# Antibody Fv variants against a Paenibacillus FeS cluster biogenesis protein

The target is an FeS cluster biogenesis domain-containing protein from Paenibacillus. Its site combines a short helical stretch, several strands and the adjoining loops.

Target sequence: MYIHLTDAAAERLSSYDLAEGERFRLVYDAEGCGCAVSGVAALWLTNAPESDEREAQTNVGNVSIAYLQRHEVFFEDRLRLDYNPERRAFRLSSNGQIYGNGIDVIDRRAALRTPADAPR

Starting antibody Fv: VH: EVQLVQSGAEVKKPGSSVKVSCKASGGSFSNYLYSWVRQAPGQGLEWMGVILPDVGFINYAQKFQGRVTITADESTSTAYMELSSLRSEDTAVYYCARFQKVRHTFKYLAYWGQGTLVTVSS VL: NFMLTQPHSVSESPGKTVTISCTRSSGSITDHRIQWYQQRPGSAPTTVIYDNSNRPSGVPDRFSGSIDSSSNSASLTISGLKTEDEADYYCQSSIIAPINVVFGGGTKLTVL

In silico complex, binder last:
Amino acid sequence: MYIHLTDAAAERLSSYDLAEGERFRLVYDAEGCGCAVSGVAALWLTNAPESDEREAQTNVGNVSIAYLQRHEVFFEDRLRLDYNPERRAFRLSSNGQIYGNGIDVIDRRAALRTPADAPR
Amino acid sequence: EVQLVQSGAEVKKPGSSVKVSCKASGGSFSNYLYSWVRQAPGQGLEWMGVILPDVGFINYAQKFQGRVTITADESTSTAYMELSSLRSEDTAVYYCARFQKVRHTFKYLAYWGQGTLVTVSS
Amino acid sequence: NFMLTQPHSVSESPGKTVTISCTRSSGSITDHRIQWYQQRPGSAPTTVIYDNSNRPSGVPDRFSGSIDSSSNSASLTISGLKTEDEADYYCQSSIIAPINVVFGGGTKLTVL
């Protein structure tokens, strides 16, 4: 999977201060996690690894986007991710196909425990 | 090669339900998108809904929402479509169809079952 | 939601060329890819075009597909018509998120 990031999309994703192990993940949300419509393309900010997670290739070296192998069948090989700063939303498309026009980053990070917080 | 074999023709009374089966053979089952499409006599194709068994994804056409239930049994490689509260207008041939992947993405309905005639009459 | 409108019937002589139109009612024809299916009487449909212009393996190159943004339509063109091309033809488009499949009303092709 190759994702071409526009300058606006790359700038927006780069504005997140990601901790180690945090990443963006392109998902096809089939069930809706109580806050999303079922069967939509979404961007998750996550720190939870998945066994079938893979890295998408992009045109920018400082932005990483992962995806799930089991969701790959919903997307084409070459995608374009754009960002509209006025609407604060991403647009995901390919040549001749729209996947979404109002995509937000959905924060799915779990809190990390520090060694001071661990049970003794 | 994948083959889709559907259950036999049925005659039903108005207000009853029908459940049509679609058994896939000759390939993997759970990682493909299966669609149900019906065709009334002399009429066009009408999409009813879709299932991807692997991820549990299901979506229905708005016209059939509330009357149609699409399920799959991975152990028997069989998809099912159940239509309830039958009316005479539901008389049609019901097809199951599987999407073809091209470069791992679903593109078109390549494999079709033989069709199941459901006749709704009093 | 949108509709795909096709002419009810078209006819042409063997050896000639026919074009079947498929017009999108709302939104742009360029927003979602178009497939074309052939259905002979008593048979399930088969695919002749996918992704606007691609032929599945085994489909003759006399079948071609195109889209036109100015008329907001897709077209199936069949050149060198054969009597075996007499069938119903359906255009189809898919919304991907969520998946929603839309068929055109169908066009009966008669080869005279």
């Amino acid at each position: 999977m190759y994702i071409h990031l526009t300058d606006a999309a790359a700038e927006r994703l780069s504005s997140y201060d990601l901790a180690e192990g945090e990443r963006f993940r392109l998902v096809y949300d089939a069930e809706g996690c109580g806050c999303a419509v079922s069967g939509v393309a979404a961007l998750w900010l996550t720190n939870a690894p998945e066994s079938d997670e893979r890295e998408a290739q992009t045109n920018v070296g400082n932005v990483s986007i992962a995806y799930l192998q089991r969701h790959e069948v919903f997307f084409e090989d070459r995608l374009r991710l754009d960002y509209n700063p006025e609407r604060r939303a991403f647009r995901l498309s390919s040549n001749g196909q729209i996947y979404g026009n109002g995509i937000d980053v959905i924060d799915r990070r779990a809190a990390l425990r520090t060694p001071a917080d661990a049970p003794r | 090669e994948v083959q889709l074999v559907q259950s036999g023709a049925e005659v039903k009374k108005p207000g009853s339900s029908v459940k049509v089966s679609c058994k896939a053979s000759g390939g993997s089952f759970s990682n493909y998108l299966y669609s149900w499409v019906r065709q009334a006599p002399g009429q066009g194709l009408e999409w009813m809904g879709v299932i991807l068994p692997d991820v549990g994804f299901i979506n229905y056409a708005q016209k059939f929402q509330g009357r149609v239930t699409i399920t799959a049994d991975e152990s028997t490689s069989t998809a099912y479509m159940e239509l309830s509260s039958l009316r005479s207008e539901d008389t049609a041939v019901y097809y199951c169809a599987r999407f073809q992947k091209v470069r791992h993405t679903f593109k078109y309905l390549a494999y079709w079952g033989q069709g199941t005639l459901v006749t709704v009459s009093s | 939601n949108f509709m795909l409108t096709q002419p009810h019937s078209v006819s042409e002589s063997p050896g000639k060329t026919v074009t079947i139109s498929c017009t999108r009612s709302s939104g742009s024809i360029t927003d979602h890819r178009i497939q074309w299916y052939q259905q002979r009487p008593g048979s399930a449909p088969t695919t002749v075009i996918y992704d606007n212009s691609n032929r599945p393996s085994g489909v003759p190159d006399r079948f071609s597909g195109s889209i036109d943004s100015s008329s907001n339509s897709a077209s199936l063109t069949i050149s060198g018509l054969k009597t075996e091309d007499e069938a119903d033809y359906y255009c189809q488009s898919s919304i991907i998120a969520p998946i929603n499949v839309v068929f055109g009303g169908g066009t009966k092709l008669t080869v005279l």

On the target, the helix presents Val73 and Phe74 and leads into a loop bearing Phe75, Glu76 and Asp77. The strands contribute Tyr28, Ala30, Gly39 to Ala41 and Gln97 to Tyr99. Numbering is sequential along each chain and follows no antibody scheme.

All structures and binding changes here come from computation, not experiment. Each design is compared with the working design, the best variant up to that point.

## Light-chain p.Ile96Phe

Predicted affinity decreases with p.Ile96Phe in CDR-L3. Like isoleucine, phenylalanine rests against target Gln97 and Tyr99 and hydrogen-bonds through its backbone to Tyr28. However, light-chain Ala97 leaves target Val40, and heavy-chain Phe106 loses its backbone hydrogen bond to target Val73. The larger ring may displace its neighbours.

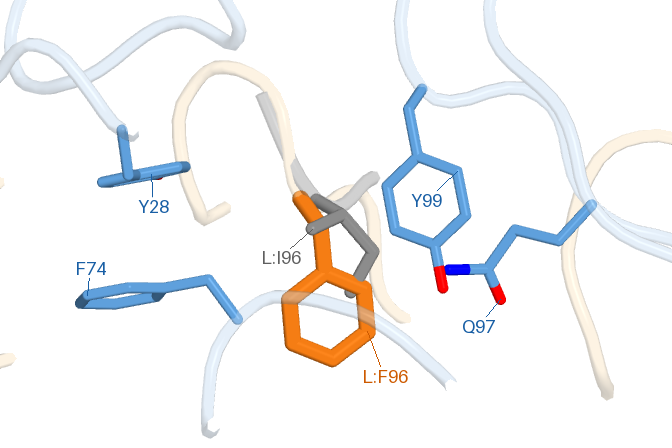
Light-chain p.Ile96Phe, with the old side chain in gray, the new in orange, and target Tyr28, Phe74, Gln97 and Tyr99 in blue. Dashes in these pictures mark polar contacts in a single prediction; the text follows the consensus of the predictions, so the two can differ.

## Heavy-chain p.Phe57Trp

The CDR-H2 mutation p.Phe57Trp leaves predicted affinity about the same. Tryptophan covers target Tyr28, Ala30 and Gly39 as phenylalanine does, so the extra bulk finds no new partner. The backbone bond of heavy-chain Phe106 disappears again, suggesting that it is dispensable.

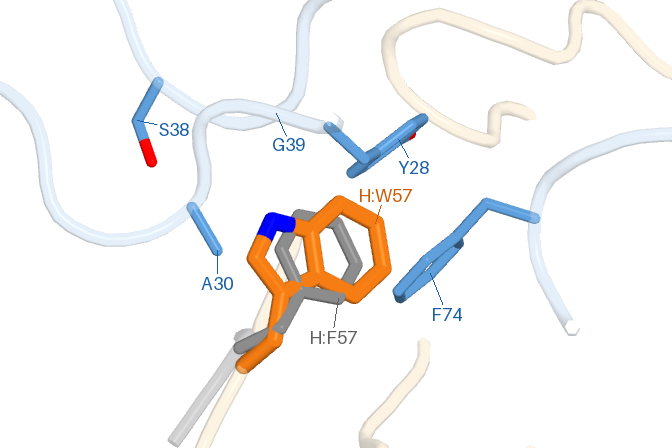
Heavy-chain p.Phe57Trp beside target Tyr28, Ala30 and Gly39.

## Light-chain p.Asp31Tyr/p.Arg33Gln

Together, p.Asp31Tyr/p.Arg33Gln in CDR-L1 are predicted to diminish binding greatly. In the working design, Asp31 lies against target Ile98 and pairs with its backbone, while Arg33 forms a salt bridge to target Glu76 and a hydrogen bond to the Asn95 backbone. Neutral glutamine cannot keep a salt bridge, but the variant cannot be placed reliably on the target, and either mutation could be responsible.

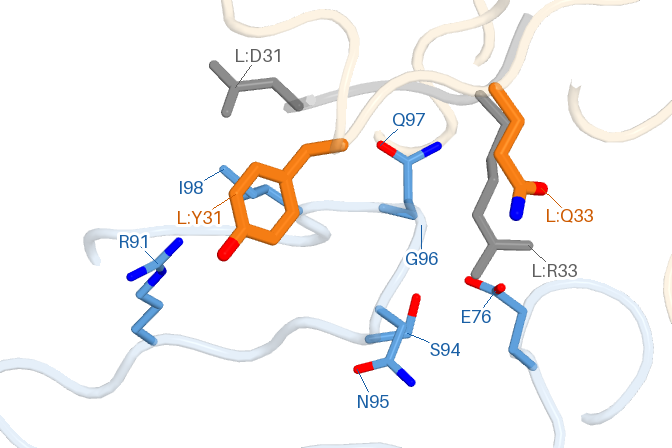
Light-chain p.Asp31Tyr/p.Arg33Gln with target Glu76, Asn95 and Ile98.

## Light-chain p.Ile99Pro

With p.Ile99Pro in CDR-L3, predicted affinity decreases. Isoleucine contacts target Phe74, whereas proline meets Tyr28 instead, and heavy-chain Phe106 again loses its backbone bond. The cost may come from uncovering the helix's aromatic ring or from constraining the antibody loop.

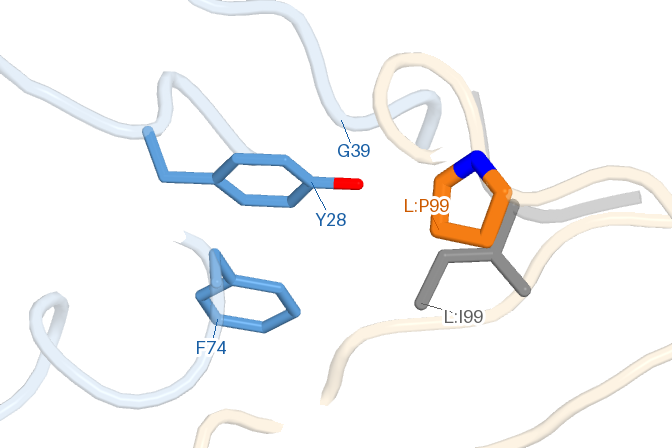
Light-chain p.Ile99Pro near target Tyr28, Gly39 and Phe74.

## Heavy-chain p.Arg103Tyr

In CDR-H3, p.Arg103Tyr has little effect on predicted affinity. A salt bridge to target Asp77 gives way to a glancing contact, while heavy-chain Phe57 gains packing against target Phe74. Either this charge pair contributes little or the new packing offsets its loss.

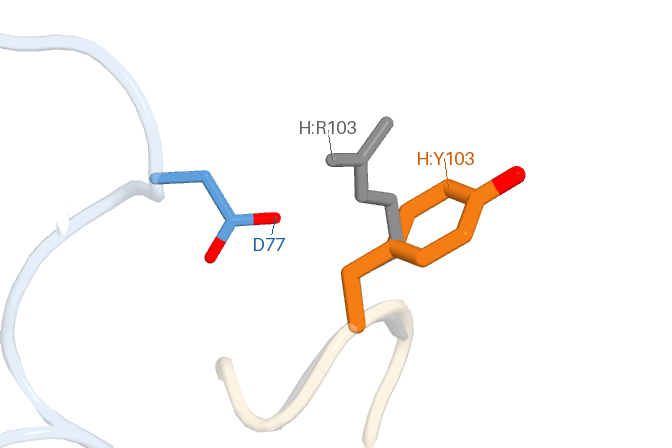
Heavy-chain p.Arg103Tyr beside target Asp77.

## Heavy-chain p.Phe57Val

The CDR-H2 mutation p.Phe57Val is predicted to boost binding and enters the working design. Valine keeps the contact with target Tyr28 but gives up Ala30 and Gly39. Heavy-chain Asn59 now hydrogen-bonds to the backbone of target Ser38, and light-chain Ile96 reaches target Phe74. Compared with either aromatic ring, the compact side chain may let the surrounding loops settle closer.

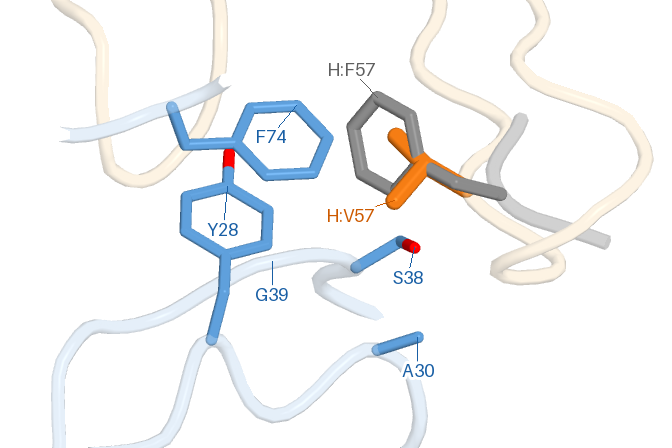
Heavy-chain p.Phe57Val with target Tyr28, Ala30, Ser38, Gly39 and Phe74.

## Heavy-chain p.Lys107Ser/light-chain p.Asn100Thr

Predicted affinity holds steady with heavy-chain p.Lys107Ser/light-chain p.Asn100Thr. In CDR-H3, serine gives up lysine's salt bridge to target Glu76, while the CDR-L3 position has no lasting target contact in either form. Heavy-chain Arg103 picks up a salt bridge to target Glu76 and a backbone bond with Asp77. These may compensate both for the lysine and for heavy-chain hydrogen bonds lost at target Ser38 and Phe75. The pair is not retained.

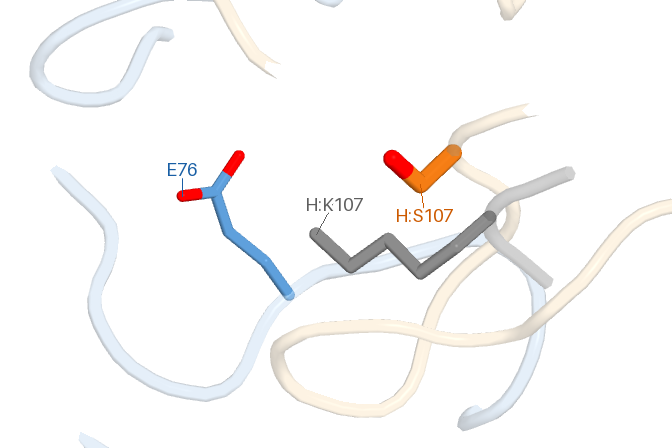
Heavy-chain p.Lys107Ser beside target Glu76.

## Heavy-chain p.Thr105Ser/light-chain p.Ile99Val

Combining heavy-chain p.Thr105Ser/light-chain p.Ile99Val leaves predicted binding essentially unchanged, and neither is kept. In CDR-H3, serine preserves the hydrogen bond to the target Phe75 backbone, although its packing shifts from Phe75 to Glu76. The CDR-L3 valine still touches target Phe74, now joined by heavy-chain Val57. Each mutation removes little bulk and conserves the side chain's character, which probably explains the tolerance.

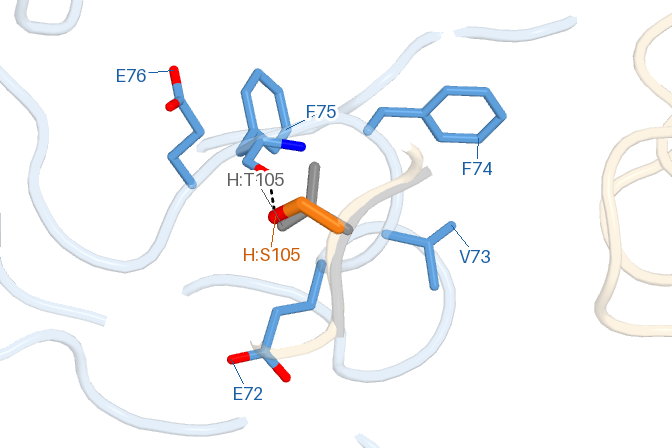
Heavy-chain p.Thr105Ser alongside target Glu72 through Glu76.

## Light-chain p.Ser94Phe

Predicted affinity increases with p.Ser94Phe in CDR-L3, which is carried forward. Serine only grazes target Gln97, whereas phenylalanine hydrogen-bonds to it through the backbone. The same glutamine gains a bond from the light-chain Ile96 backbone and packing from light-chain His32, so the ring may act indirectly by shaping the loops. Meanwhile, heavy-chain Thr105 trades its target Phe75 contacts for packing against Glu76, and heavy-chain Phe106 loses its backbone bond.

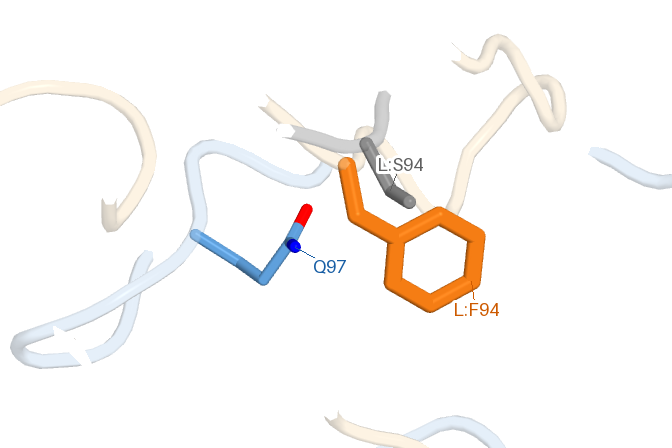
Light-chain p.Ser94Phe beside target Gln97.

## Heavy-chain p.Lys107Ser/light-chain p.His32Tyr

The pair heavy-chain p.Lys107Ser/light-chain p.His32Tyr is predicted to boost binding, and both join the working design. In CDR-L1, histidine contacts only target Gln97, while the larger tyrosine also reaches Ile98, and light-chain Asp31 gains a backbone bond with target Gln97. The lysine's salt bridge to target Glu76 is lost, as is the contact of heavy-chain Gln65 with target Ala36. Broader coverage of the strand is a plausible explanation, although neither mutation is tested alone.

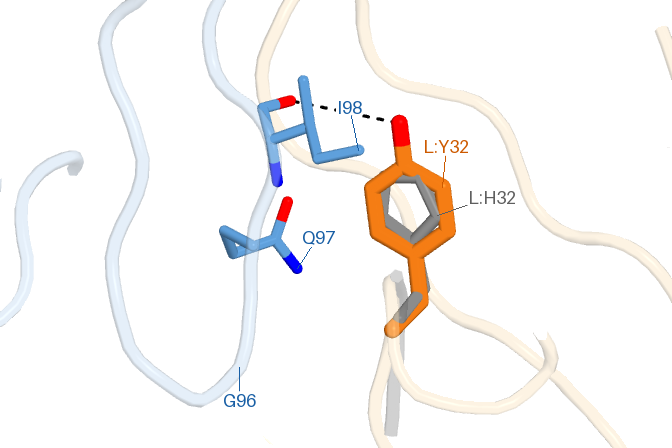
Light-chain p.His32Tyr with target Gly96, Gln97 and Ile98.

## Heavy-chain p.Thr105Asn

No appreciable change in predicted affinity follows p.Thr105Asn in CDR-H3, so threonine stays. Threonine lies against target Phe75 and Glu76; asparagine keeps the latter contact and hydrogen-bonds to the backbones of Val73 and Phe75. Those bonds may merely repay the lost packing and the cost of removing water from an amide.

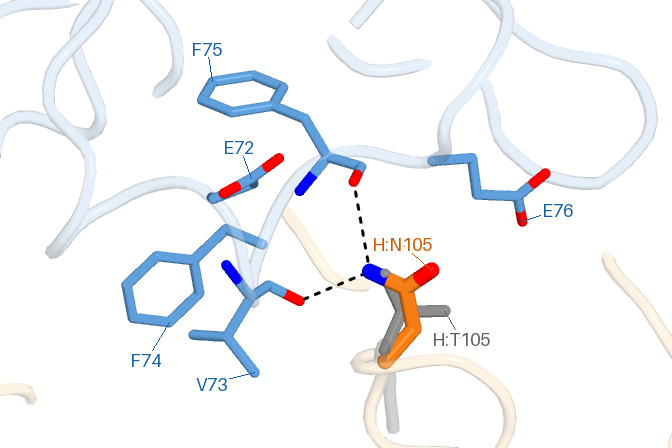
Heavy-chain p.Thr105Asn alongside target Glu72 through Glu76.

## Heavy-chain p.Gly56Val

Predicted binding stays about level with p.Gly56Val in CDR-H2, which is not adopted. Glycine has no stable target contact, and valine only brushes target Ala30, apparently too distant to bury much surface. Elsewhere, heavy-chain Thr105 exchanges packing against target Glu76 for a hydrogen bond to the Val73 backbone.

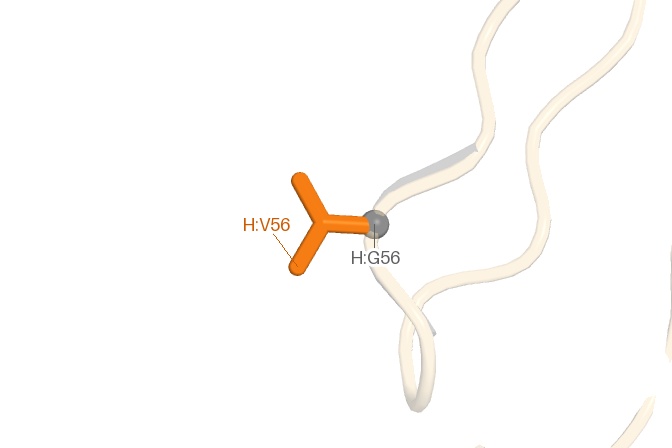
Heavy-chain p.Gly56Val, with no target residue near enough to show.

## Light-chain p.Ala97Leu

Predicted affinity decreases sharply with p.Ala97Leu in CDR-L3. Alanine touches target Tyr99, while leucine also reaches Tyr28, Ala41, Phe74 and Phe75. However, light-chain Ile96 loses its backbone bond to target Tyr28, and that of light-chain Asp31 shifts from target Gln97 to Ile98. New CDR-H3 hydrogen bonds to target Val73 and Asp77 do not rescue the design. Leucine may wedge into the aromatic cluster and push the light chain out of position.

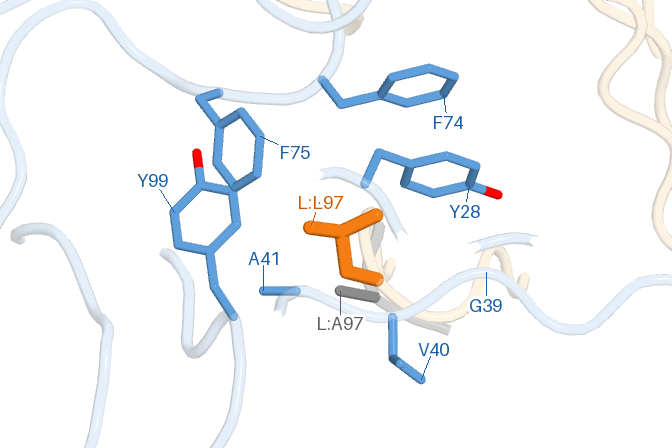
Light-chain p.Ala97Leu among target Tyr28, Ala41, Phe74, Phe75 and Tyr99.

## Heavy-chain p.Thr105Lys/light-chain p.Ile96Asn

Heavy-chain p.Thr105Lys/light-chain p.Ile96Asn is predicted to diminish binding severely. The CDR-H3 lysine keeps contact with target Glu76 but loses Phe75. The CDR-L3 asparagine retains most of isoleucine's contacts, but replaces packing against target Phe74 with a hydrogen bond to its backbone. Light-chain Ile99 takes up that packing, and light-chain Arg33 gains a backbone bond with target Gly96. Polar groups may suit these phenylalanines poorly, though the two mutations' effects cannot be separated.

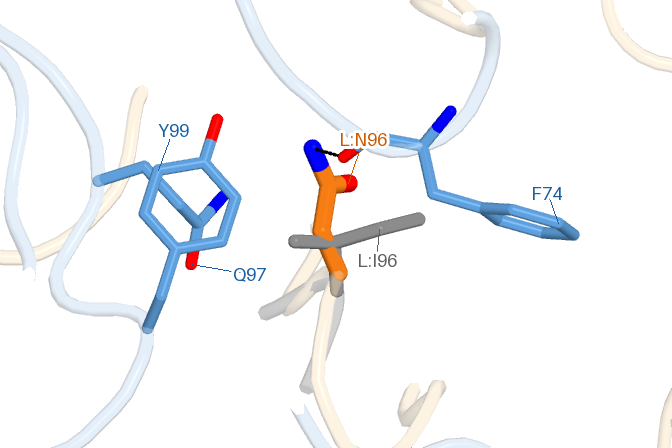
Light-chain p.Ile96Asn with target Phe74, Gln97 and Tyr99.

## Heavy-chain p.Val55Leu/light-chain p.Pro98His

With heavy-chain p.Val55Leu/light-chain p.Pro98His, predicted affinity decreases steeply. The CDR-H2 leucine keeps contact with target Phe74 and adds Arg70. In CDR-L3, histidine, like proline, only skims target Tyr28 and Ser38 to Val40. These direct contacts do not explain the drop. Among other shifts, light-chain Ile96 loses its backbone bond to target Tyr28 and light-chain Tyr32 leaves target Ile98. Proline may help hold the loop's shape, but either mutation could cause the rearrangement.

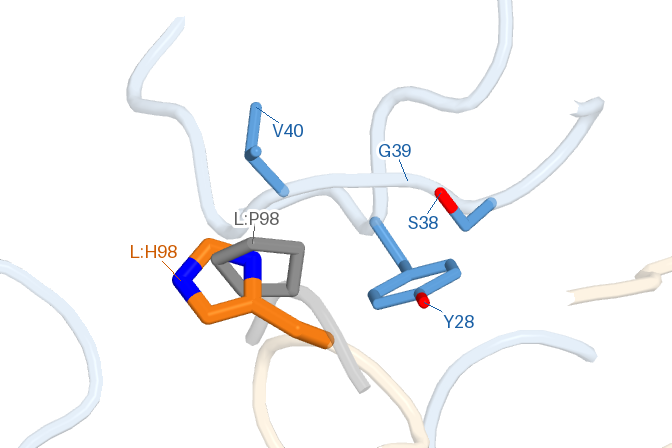
Light-chain p.Pro98His near target Tyr28, Ser38, Gly39 and Val40.

## Heavy-chain p.Phe57Val/p.Lys107Ser with light-chain p.His32Tyr/p.Ser94Phe

The best design overall carries these four mutations. Its predicted affinity is far higher than that of the starting Fv, and its interface is modelled with confidence.

Final sequence: VH: EVQLVQSGAEVKKPGSSVKVSCKASGGSFSNYLYSWVRQAPGQGLEWMGVILPDVGVINYAQKFQGRVTITADESTSTAYMELSSLRSEDTAVYYCARFQKVRHTFSYLAYWGQGTLVTVSS VL: NFMLTQPHSVSESPGKTVTISCTRSSGSITDYRIQWYQQRPGSAPTTVIYDNSNRPSGVPDRFSGSIDSSSNSASLTISGLKTEDEADYYCQSFIIAPINVVFGGGTKLTVL

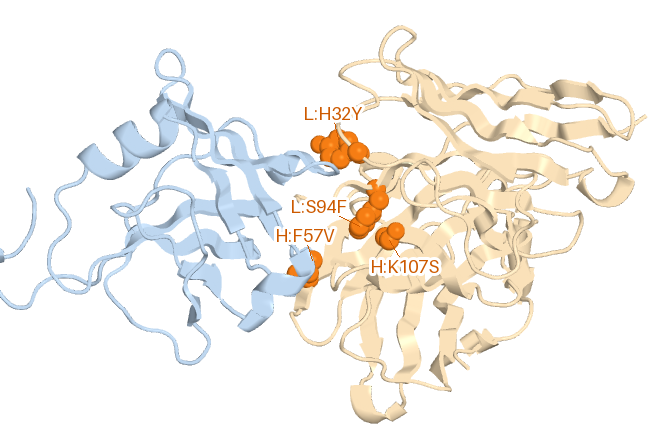
The final complex, with the target in pale blue, the antibody in pale orange and the side chains that differ from the start as orange spheres.

## What the target wants from a binder

The predictions favor a light chain fitted closely to the target's Gln97 to Tyr99 strand, with aromatic residues at light-chain positions 32 and 94. In CDR-L3, they favor aliphatic Ile96, small Ala97, and isoleucine or valine at position 99. The backbone bond from light-chain Ile96 to target Tyr28 appears worth preserving. So do light-chain Asp31, Pro98 and Arg33, which pairs with target Glu76, although that evidence comes only from paired mutations.

On the heavy chain, the predictions favor compact Val57 against target Tyr28. In the final model, heavy-chain Leu52, Val55 and Phe106 give nonpolar cover to the target helix, and heavy-chain His104 hydrogen-bonds to the following loop. Heavy-chain position 105 accepts small, neutral polar residues, and the positive charge at either 103 or 107 appears expendable.

The predictions argue against extra bulk at light-chain positions 96 and 97, proline at 99 and, less certainly, a polar residue at 96. Around the target's aromatic cluster, they favor preserving the fit of the loop over adding contacts.